The target is a DUF6894 domain-containing protein from Bradyrhizobium.

Target sequence: MMIRYFFDIRDDQELYPDEDGIEFSTQREAEMEAAHTLAGLARDLAGQEDRPDVAVEVRTEAGRLFQAALIFEANRSK

Starting nanobody, numbered sequentially along the chain: DVQLVESGGGLVQPGGSLRLSCAASGFVNRYAVFGWFRQAPGKEREFIGAIYLIGDATYYADSEQGRFTISRDNSKNTLYLQMNSLRPEDTAVYYCAKNKIVAFGRFKAEDFKYWGQGTLVTVSS

Here is the predicted structure of the unmutated complex.
Amino acid sequence: MMIRYFFDIRDDQELYPDEDGIEFSTQREAEMEAAHTLAGLARDLAGQEDRPDVAVEVRTEAGRLFQAALIFEANRSK
Amino acid sequence: DVQLVESGGGLVQPGGSLRLSCAASGFVNRYAVFGWFRQAPGKEREFIGAIYLIGDATYYADSEQGRFTISRDNSKNTLYLQMNSLRPEDTAVYYCAKNKIVAFGRFKAEDFKYWGQGTLVTVSS
Repeated sequence: MMIRYFFDIRDDQELYPDEDGIEFSTQREAEMEAAHTLAGLARDLAGQEDRPDVAVEVRTEAGRLFQAALIFEANRSK
Repeated sequence: DVQLVESGGGLVQPGGSLRLSCAASGFVNRYAVFGWFRQAPGKEREFIGAIYLIGDATYYADSEQGRFTISRDNSKNTLYLQMNSLRPEDTAVYYCAKNKIVAFGRFKAEDFKYWGQGTLVTVSS
């Protein structure tokens, strides 16, 4: 059975909806797609000085399922 | 829905230049990726390059020799392909496309969902 998954992009405070979606037969496939999408965003954003935190939020018609995020956090105090 | 309309194709002499346009309409978010492809007769579609709306970053196929430049008009939803030093082997139908998913390095034709009708470029003396 195929289910349509939508891969929304969220940065800092804005959400950019996926208008298309992709059909998969398993959630595992959608998880892998989210990871691939995030990796592409990370690579494309790596050369930009204004690099936001980004997430790929995955939903179906039934609602939100999970997200994959890339966070740039400093580990030391200033 | 996204709709794409290419224009600017035509007949040009070898060594000439052409600028193709792609008008995009519909819902387009800032993380969209647009690509330019071409298809010569009897050949598979060939990736030329892409532009990411975020930052207007451009990426060109490894085979590209610097004769083509992709750009965007920020005040319009219009993308451009500037083609210089045209050769007969550049004769093809040129397509503008938008990806299904924002992902670096996924520039096969199957990774693009929305396509324009194509515009024919003929380079002949």

All structures and binding changes here are computed predictions, not laboratory measurements.

## Variant 1: Tyr31Arg

Problem: What does Tyr31Arg, in the binder's CDR1 loop, do?

Solution: It is predicted to be deleterious. Tyr31 lies against target Ile9, Asp11, Tyr16 and Leu41 and hydrogen-bonds to Asp11. The ring probably suits this largely hydrophobic patch, but the arginine variant cannot be placed reliably, so its contacts are unknown.

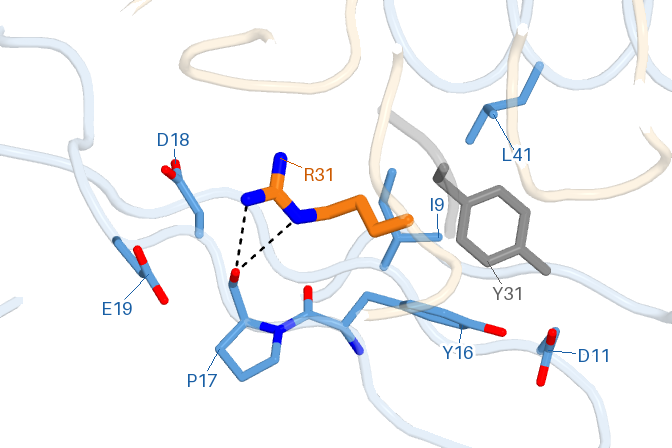
Tyr31Arg (old side chain gray, new orange) with target residues in blue, including Ile9, Asp11, Tyr16 and Leu41. Only one of the repeated predictions is pictured each time, with dashes for its possible hydrogen bonds; the text counts only contacts that most of the models share.

## Variant 2: Arg30Lys

Problem: How does Arg30Lys, also in CDR1, fare?

Solution: It is predicted to be neutral. Lysine keeps the positive charge and the salt bridge to target Asp11. Binder Lys113 loses its bridge to target Asp20 at no evident cost.

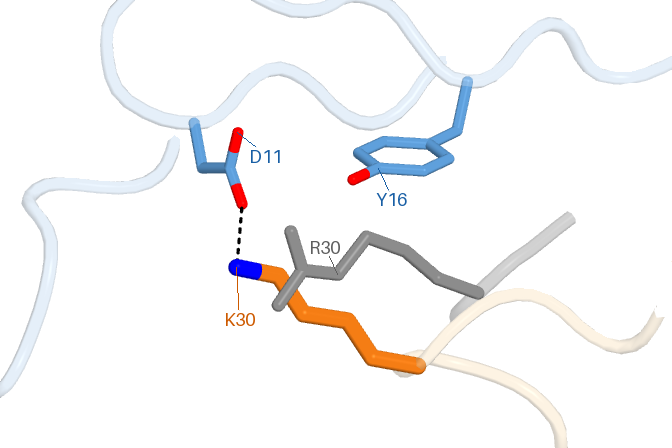
Arg30Lys beside target Asp11 and Tyr16.

## Variant 3: Arg30Ile

Problem: What if Arg30Ile removes that charge?

Solution: The variant scores about level with the running best. Packing against target Tyr16 replaces the bridge to Asp11, while binder Tyr59 gains a hydrogen bond to target Arg43 and binder Asp1 nears the like-charged target Glu19. The bridge appears replaceable.

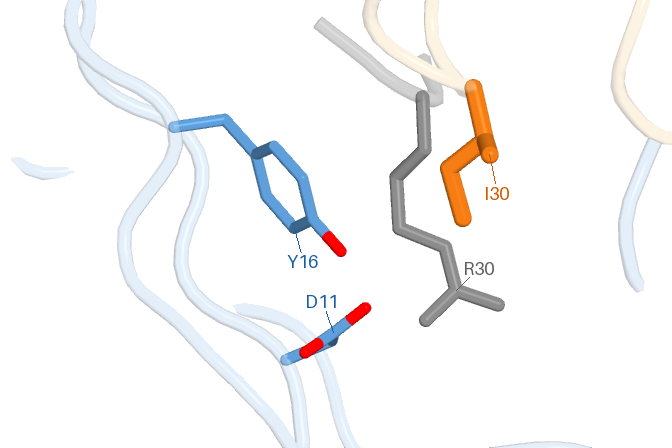
Arg30Ile beside target Asp11 and Tyr16.

## Variant 4: Lys113His

Problem: What follows from Lys113His in CDR3?

Solution: Predicted binding is essentially unchanged. Histidine still touches target Asp20 but lacks lysine's salt bridge, suggesting that this charge pair adds little.

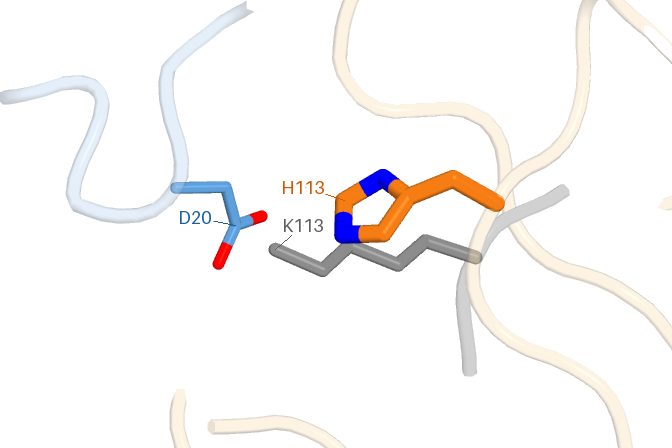
Lys113His near target Asp20.

## Variant 5: Lys113Tyr

Problem: How does the larger ring of Lys113Tyr compare?

Solution: It too is predicted to be neutral. The modelled pose is too uncertain to show what replaces lysine's bridge to target Asp20.

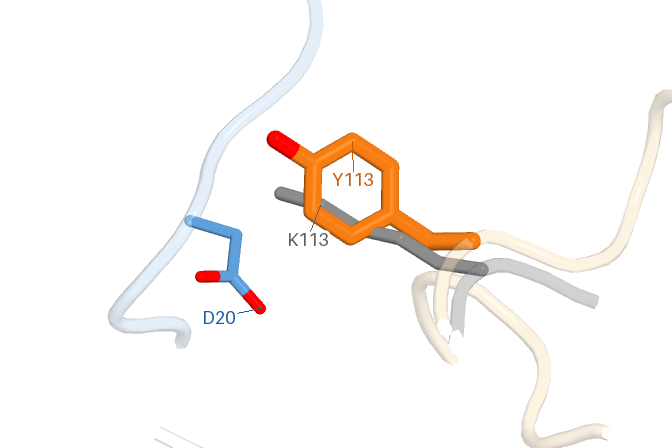
Lys113Tyr near target Asp20.

## Variant 6: Phe104Gln

Problem: Phe104Gln exchanges a CDR3 ring for a polar amide. What results?

Solution: The calculation has no clear preference. Phenylalanine rests on Gly40 of the target helix, whereas glutamine meets Thr37 and Leu41, perhaps an even trade.

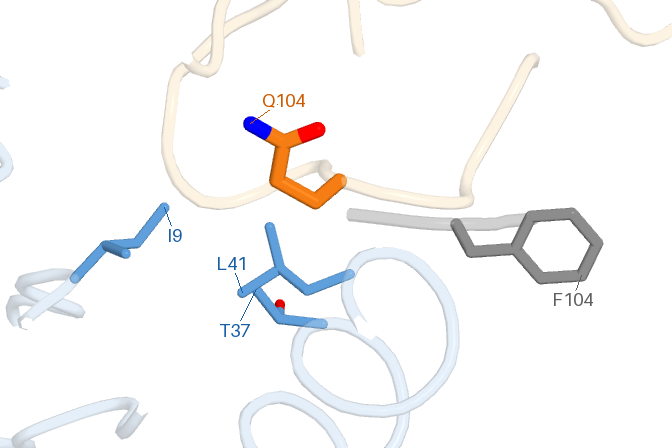
Phe104Gln with target Ile9, Thr37 and Leu41, the old binder overlaid on the new pose.

## Variant 7: Tyr114Pro

Problem: What is the effect of Tyr114Pro at the end of CDR3?

Solution: It is neutral by the score, leaving the starting design as the running best. Neither residue steadily touches the target, although binder Lys113 stops packing against target Asp20.

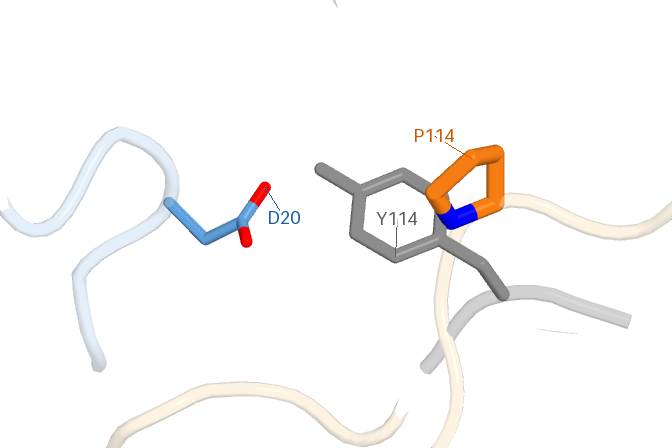
Tyr114Pro with target Asp20.

## Variant 8: Ile101Thr

Problem: Ile101Thr puts a hydroxyl into CDR3. How does it score?

Solution: It scores above the running best and is carried forward. Isoleucine has no steady target contact, while threonine settles against Asp18, Asp20, Gly21 and Ile22. A polar side chain plausibly suits this acidic loop. Binder Tyr59 also gains a hydrogen bond to target Arg43.

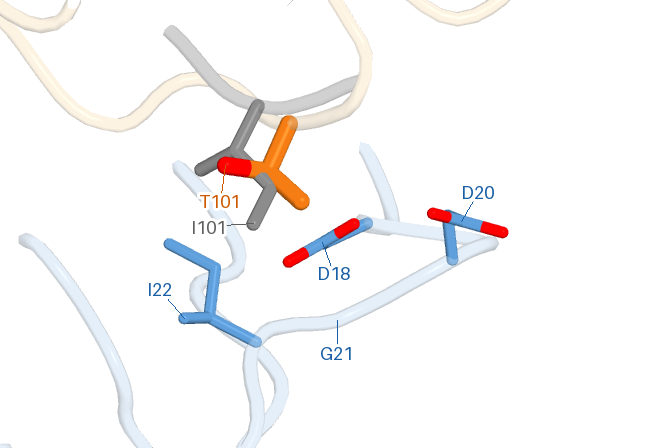
Ile101Thr with target Asp18, Asp20, Gly21 and Ile22, the old binder overlaid on the new pose.

## Variant 9: Ala103Leu

Problem: What does the added bulk of Ala103Leu do in CDR3?

Solution: The variant is predicted to bind more tightly and becomes the running best. Alanine touches only target Glu33. Leucine also reaches Phe7 and Ile22 on the target's strands, probably burying more hydrophobic surface.

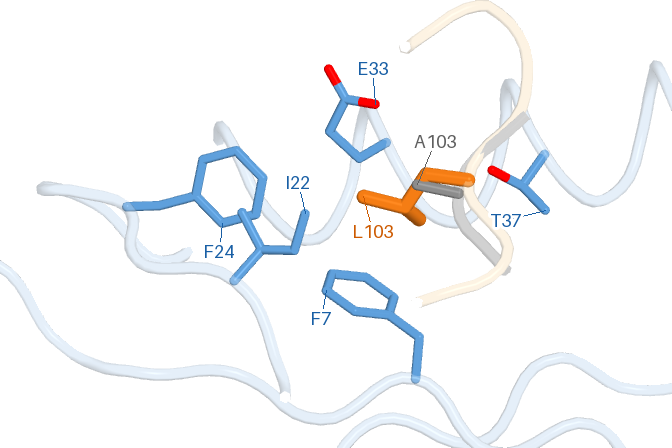
Ala103Leu among target Phe7, Ile22, Phe24, Glu33 and Thr37.

## Variant 10: Phe104Leu

Problem: How does Phe104Leu fare on this background?

Solution: It is disfavored by the calculation. Phe104 now lies along target His36, Thr37 and Gly40, with backbone hydrogen bonds to His36 and Thr37. Leucine keeps Thr37 and Gly40 but loses His36, suggesting a poorer fit along the helix.

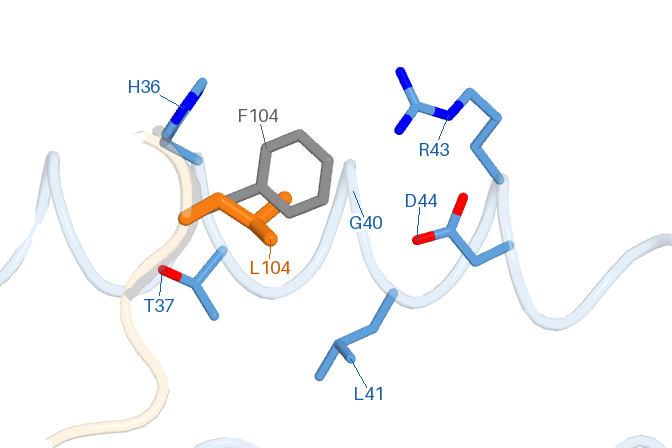
Phe104Leu by the target helix, including His36, Thr37 and Gly40.

## Variant 11: Gly105Thr

Problem: What happens when Gly105Thr adds a side chain to CDR3?

Solution: The variant is inferior by the score. Glycine has no steady contact, while threonine touches target His36 and hydrogen-bonds to Glu33. However, binder Arg106 loses its salt bridge to that glutamate, which may outweigh the gain. The loop may also need glycine's flexibility.

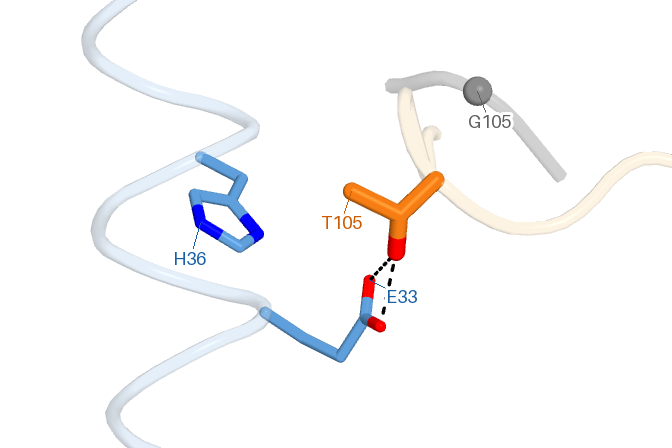
Gly105Thr beside target Glu33 and His36.

## Variant 12: Arg106Ile

Problem: How does Arg106Ile, next along CDR3, compare?

Solution: It is predicted to bind more weakly. Isoleucine only grazes target Glu33 and cannot replace arginine's salt bridge, and binder Leu103 loses contact with target Phe7. As with Gly105Thr, this charge pair seems to matter.

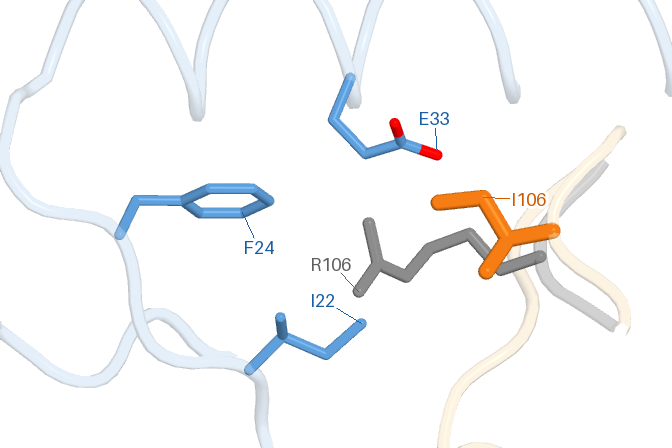
Arg106Ile with target Ile22, Phe24 and Glu33.

## Variant 13: Phe104Tyr

Problem: Phe104Tyr adds a hydroxyl to the ring. What results?

Solution: It is favored by the calculation and joins the running best. Tyrosine gives up target His36 and the backbone hydrogen bonds in this model, but keeps Thr37 and Gly40, reaches Leu41 and hydrogen-bonds to Asp44. A ring with a polar tip seems to offer what neither leucine nor, on an earlier background, glutamine does.

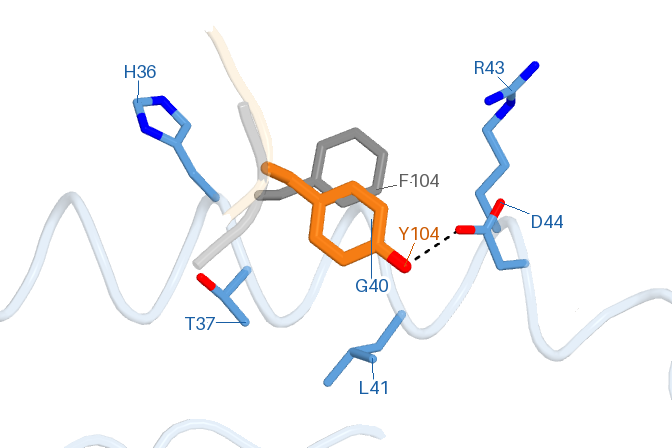
Phe104Tyr by the target helix, including Thr37, Gly40, Leu41 and Asp44.

## Variant 14: Tyr52Val

Problem: What does Tyr52Val do in CDR2?

Solution: It scores below the running best. Both residues merely brush target Asp44, so the contacts do not explain the result.

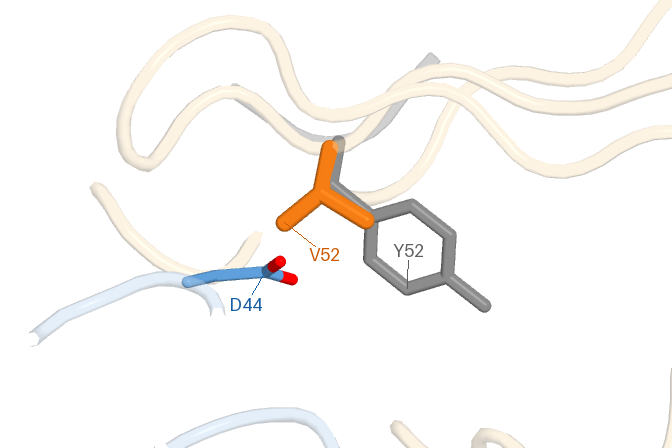
Tyr52Val near target Asp44.

## Variant 15: Thr101Ile

Problem: What if Thr101Ile restores the starting residue?

Solution: The substitution is predicted to be deleterious. Isoleucine keeps the packing against target Phe7, Asp18 and Ile22, but threonine's hydrogen bonds to Asp18 and the Gly21 backbone disappear, a likely cause. Binder Arg30 also loses contact with target Asp11 and Tyr16.

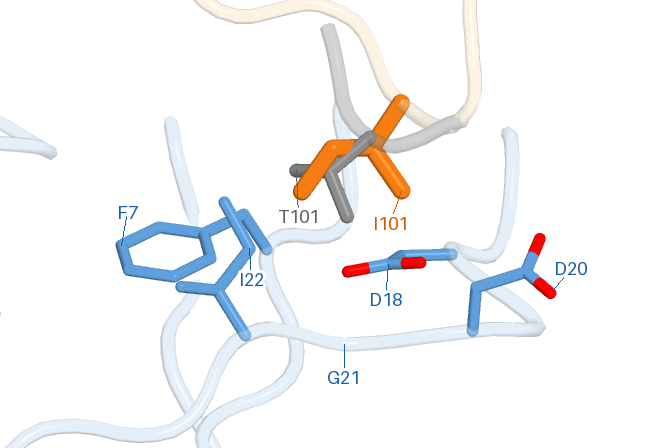
Thr101Ile with target Phe7, Asp18, Asp20, Gly21 and Ile22.

## Variant 16: Val102Phe

Problem: How does Val102Phe, in CDR3, score?

Solution: It is superior by the score and is kept. Valine touches only target Ile9. Phenylalanine spans from that strand residue to Thr37 and Leu41 on the helix, probably filling the hydrophobic space between them.

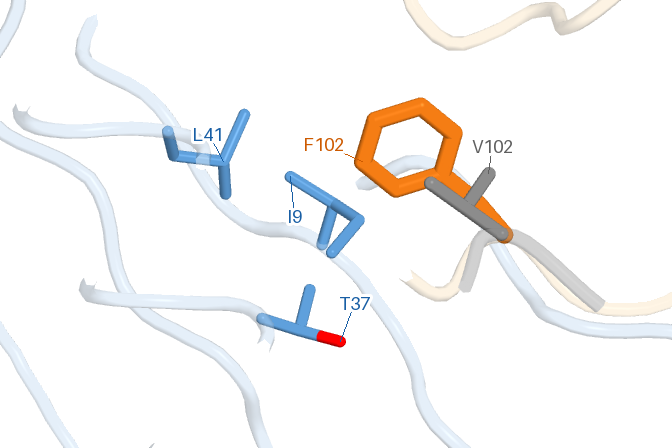
Val102Phe among target Ile9, Thr37 and Leu41.

## Variant 17: Thr101Arg

Problem: Thr101Arg brings a positive charge to the target's acidic loop. What follows?

Solution: It is predicted to be neutral, so threonine stays. Arginine trades target Phe7 for Ile22, forms a salt bridge with Asp18 and keeps the hydrogen bond to the Gly21 backbone. Polar bonding appears to count for more than size here.

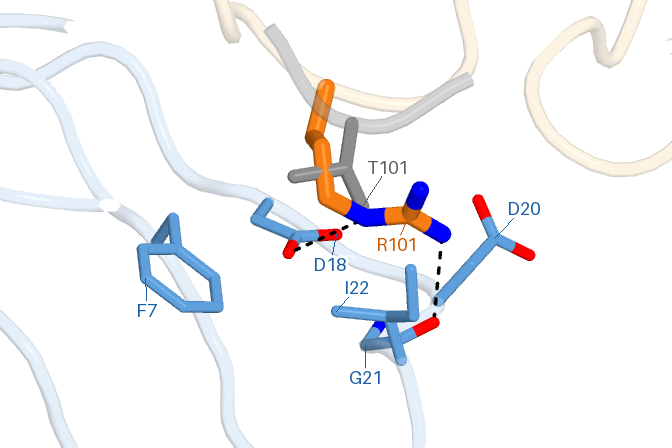
Thr101Arg with target Phe7, Asp18, Asp20, Gly21 and Ile22.

## Variant 18: Arg30Tyr

Problem: What is the effect of Arg30Tyr in CDR1?

Solution: It scores about the same and is not kept. Arg30 now only skims target Asp11, Tyr16, Leu45 and Gln48, and tyrosine makes no lasting contact, consistent with a tolerant position.

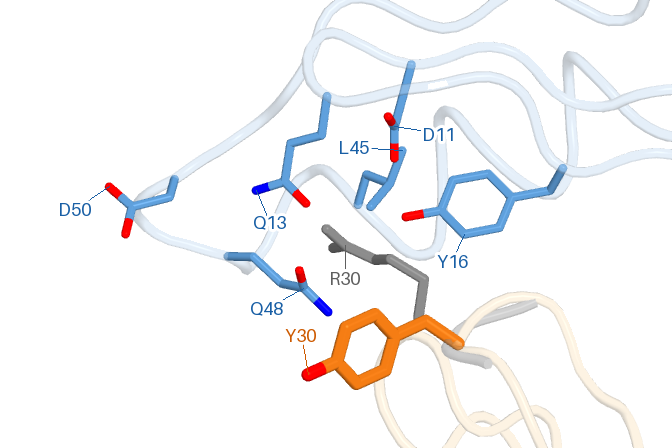
Arg30Tyr with target residues including Asp11, Tyr16, Leu45 and Gln48.

## Variant 19: Leu103Gly

Problem: What happens when Leu103Gly removes a CDR3 side chain?

Solution: The variant is predicted to bind more weakly. Glycine loses leucine's packing against target Phe7 and Ile22 and scarcely reaches Glu33 and Thr37. Binder Thr101 also loses its hydrogen bonds, while binder Phe102 picks up target Tyr16 and Pro17. Leucine may therefore help position the loop.

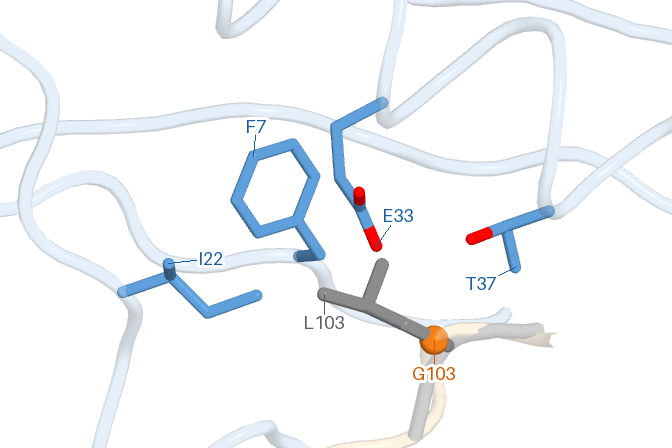
Leu103Gly with target Phe7, Ile22, Glu33 and Thr37.

## What this target wants

The overall best design carries Ile101Thr, Val102Phe, Ala103Leu and Phe104Tyr. It scores far above the start, and its interface is predicted with confidence.

Final sequence: DVQLVESGGGLVQPGGSLRLSCAASGFVNRYAVFGWFRQAPGKEREFIGAIYLIGDATYYADSEQGRFTISRDNSKNTLYLQMNSLRPEDTAVYYCAKNKTFLYGRFKAEDFKYWGQGTLVTVSS

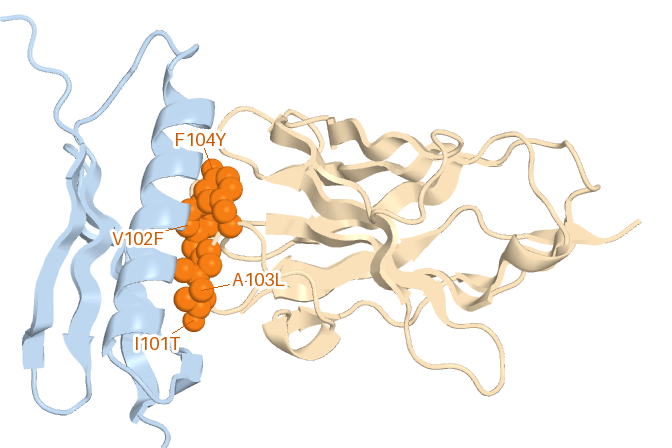
The final complex, with the target pale blue, the binder pale orange and the substituted side chains as orange spheres.

The predictions favor an interface carried largely by CDR3. Binder position 101 does best with a hydrogen-bond donor for target Asp18 and the Gly21 backbone. Large hydrophobic side chains suit position 102, against target Ile9, Thr37 and Leu41, and position 103, against target Phe7 and Ile22. Tyrosine is preferred at 104, lying along the target helix and bonding to Asp44, followed by glycine at 105 and an arginine at 106 that pairs with target Glu33. Outside CDR3, the calculation favors keeping binder Tyr31 on its hydrophobic patch and, for unclear reasons, Tyr52.

Binder positions 30, 113 and 114 tolerate the substitutions tried. The predictions disfavor nonpolar isoleucine at 101, small residues at 102 or 103, leucine at 104, and changes that break the salt bridge to target Glu33.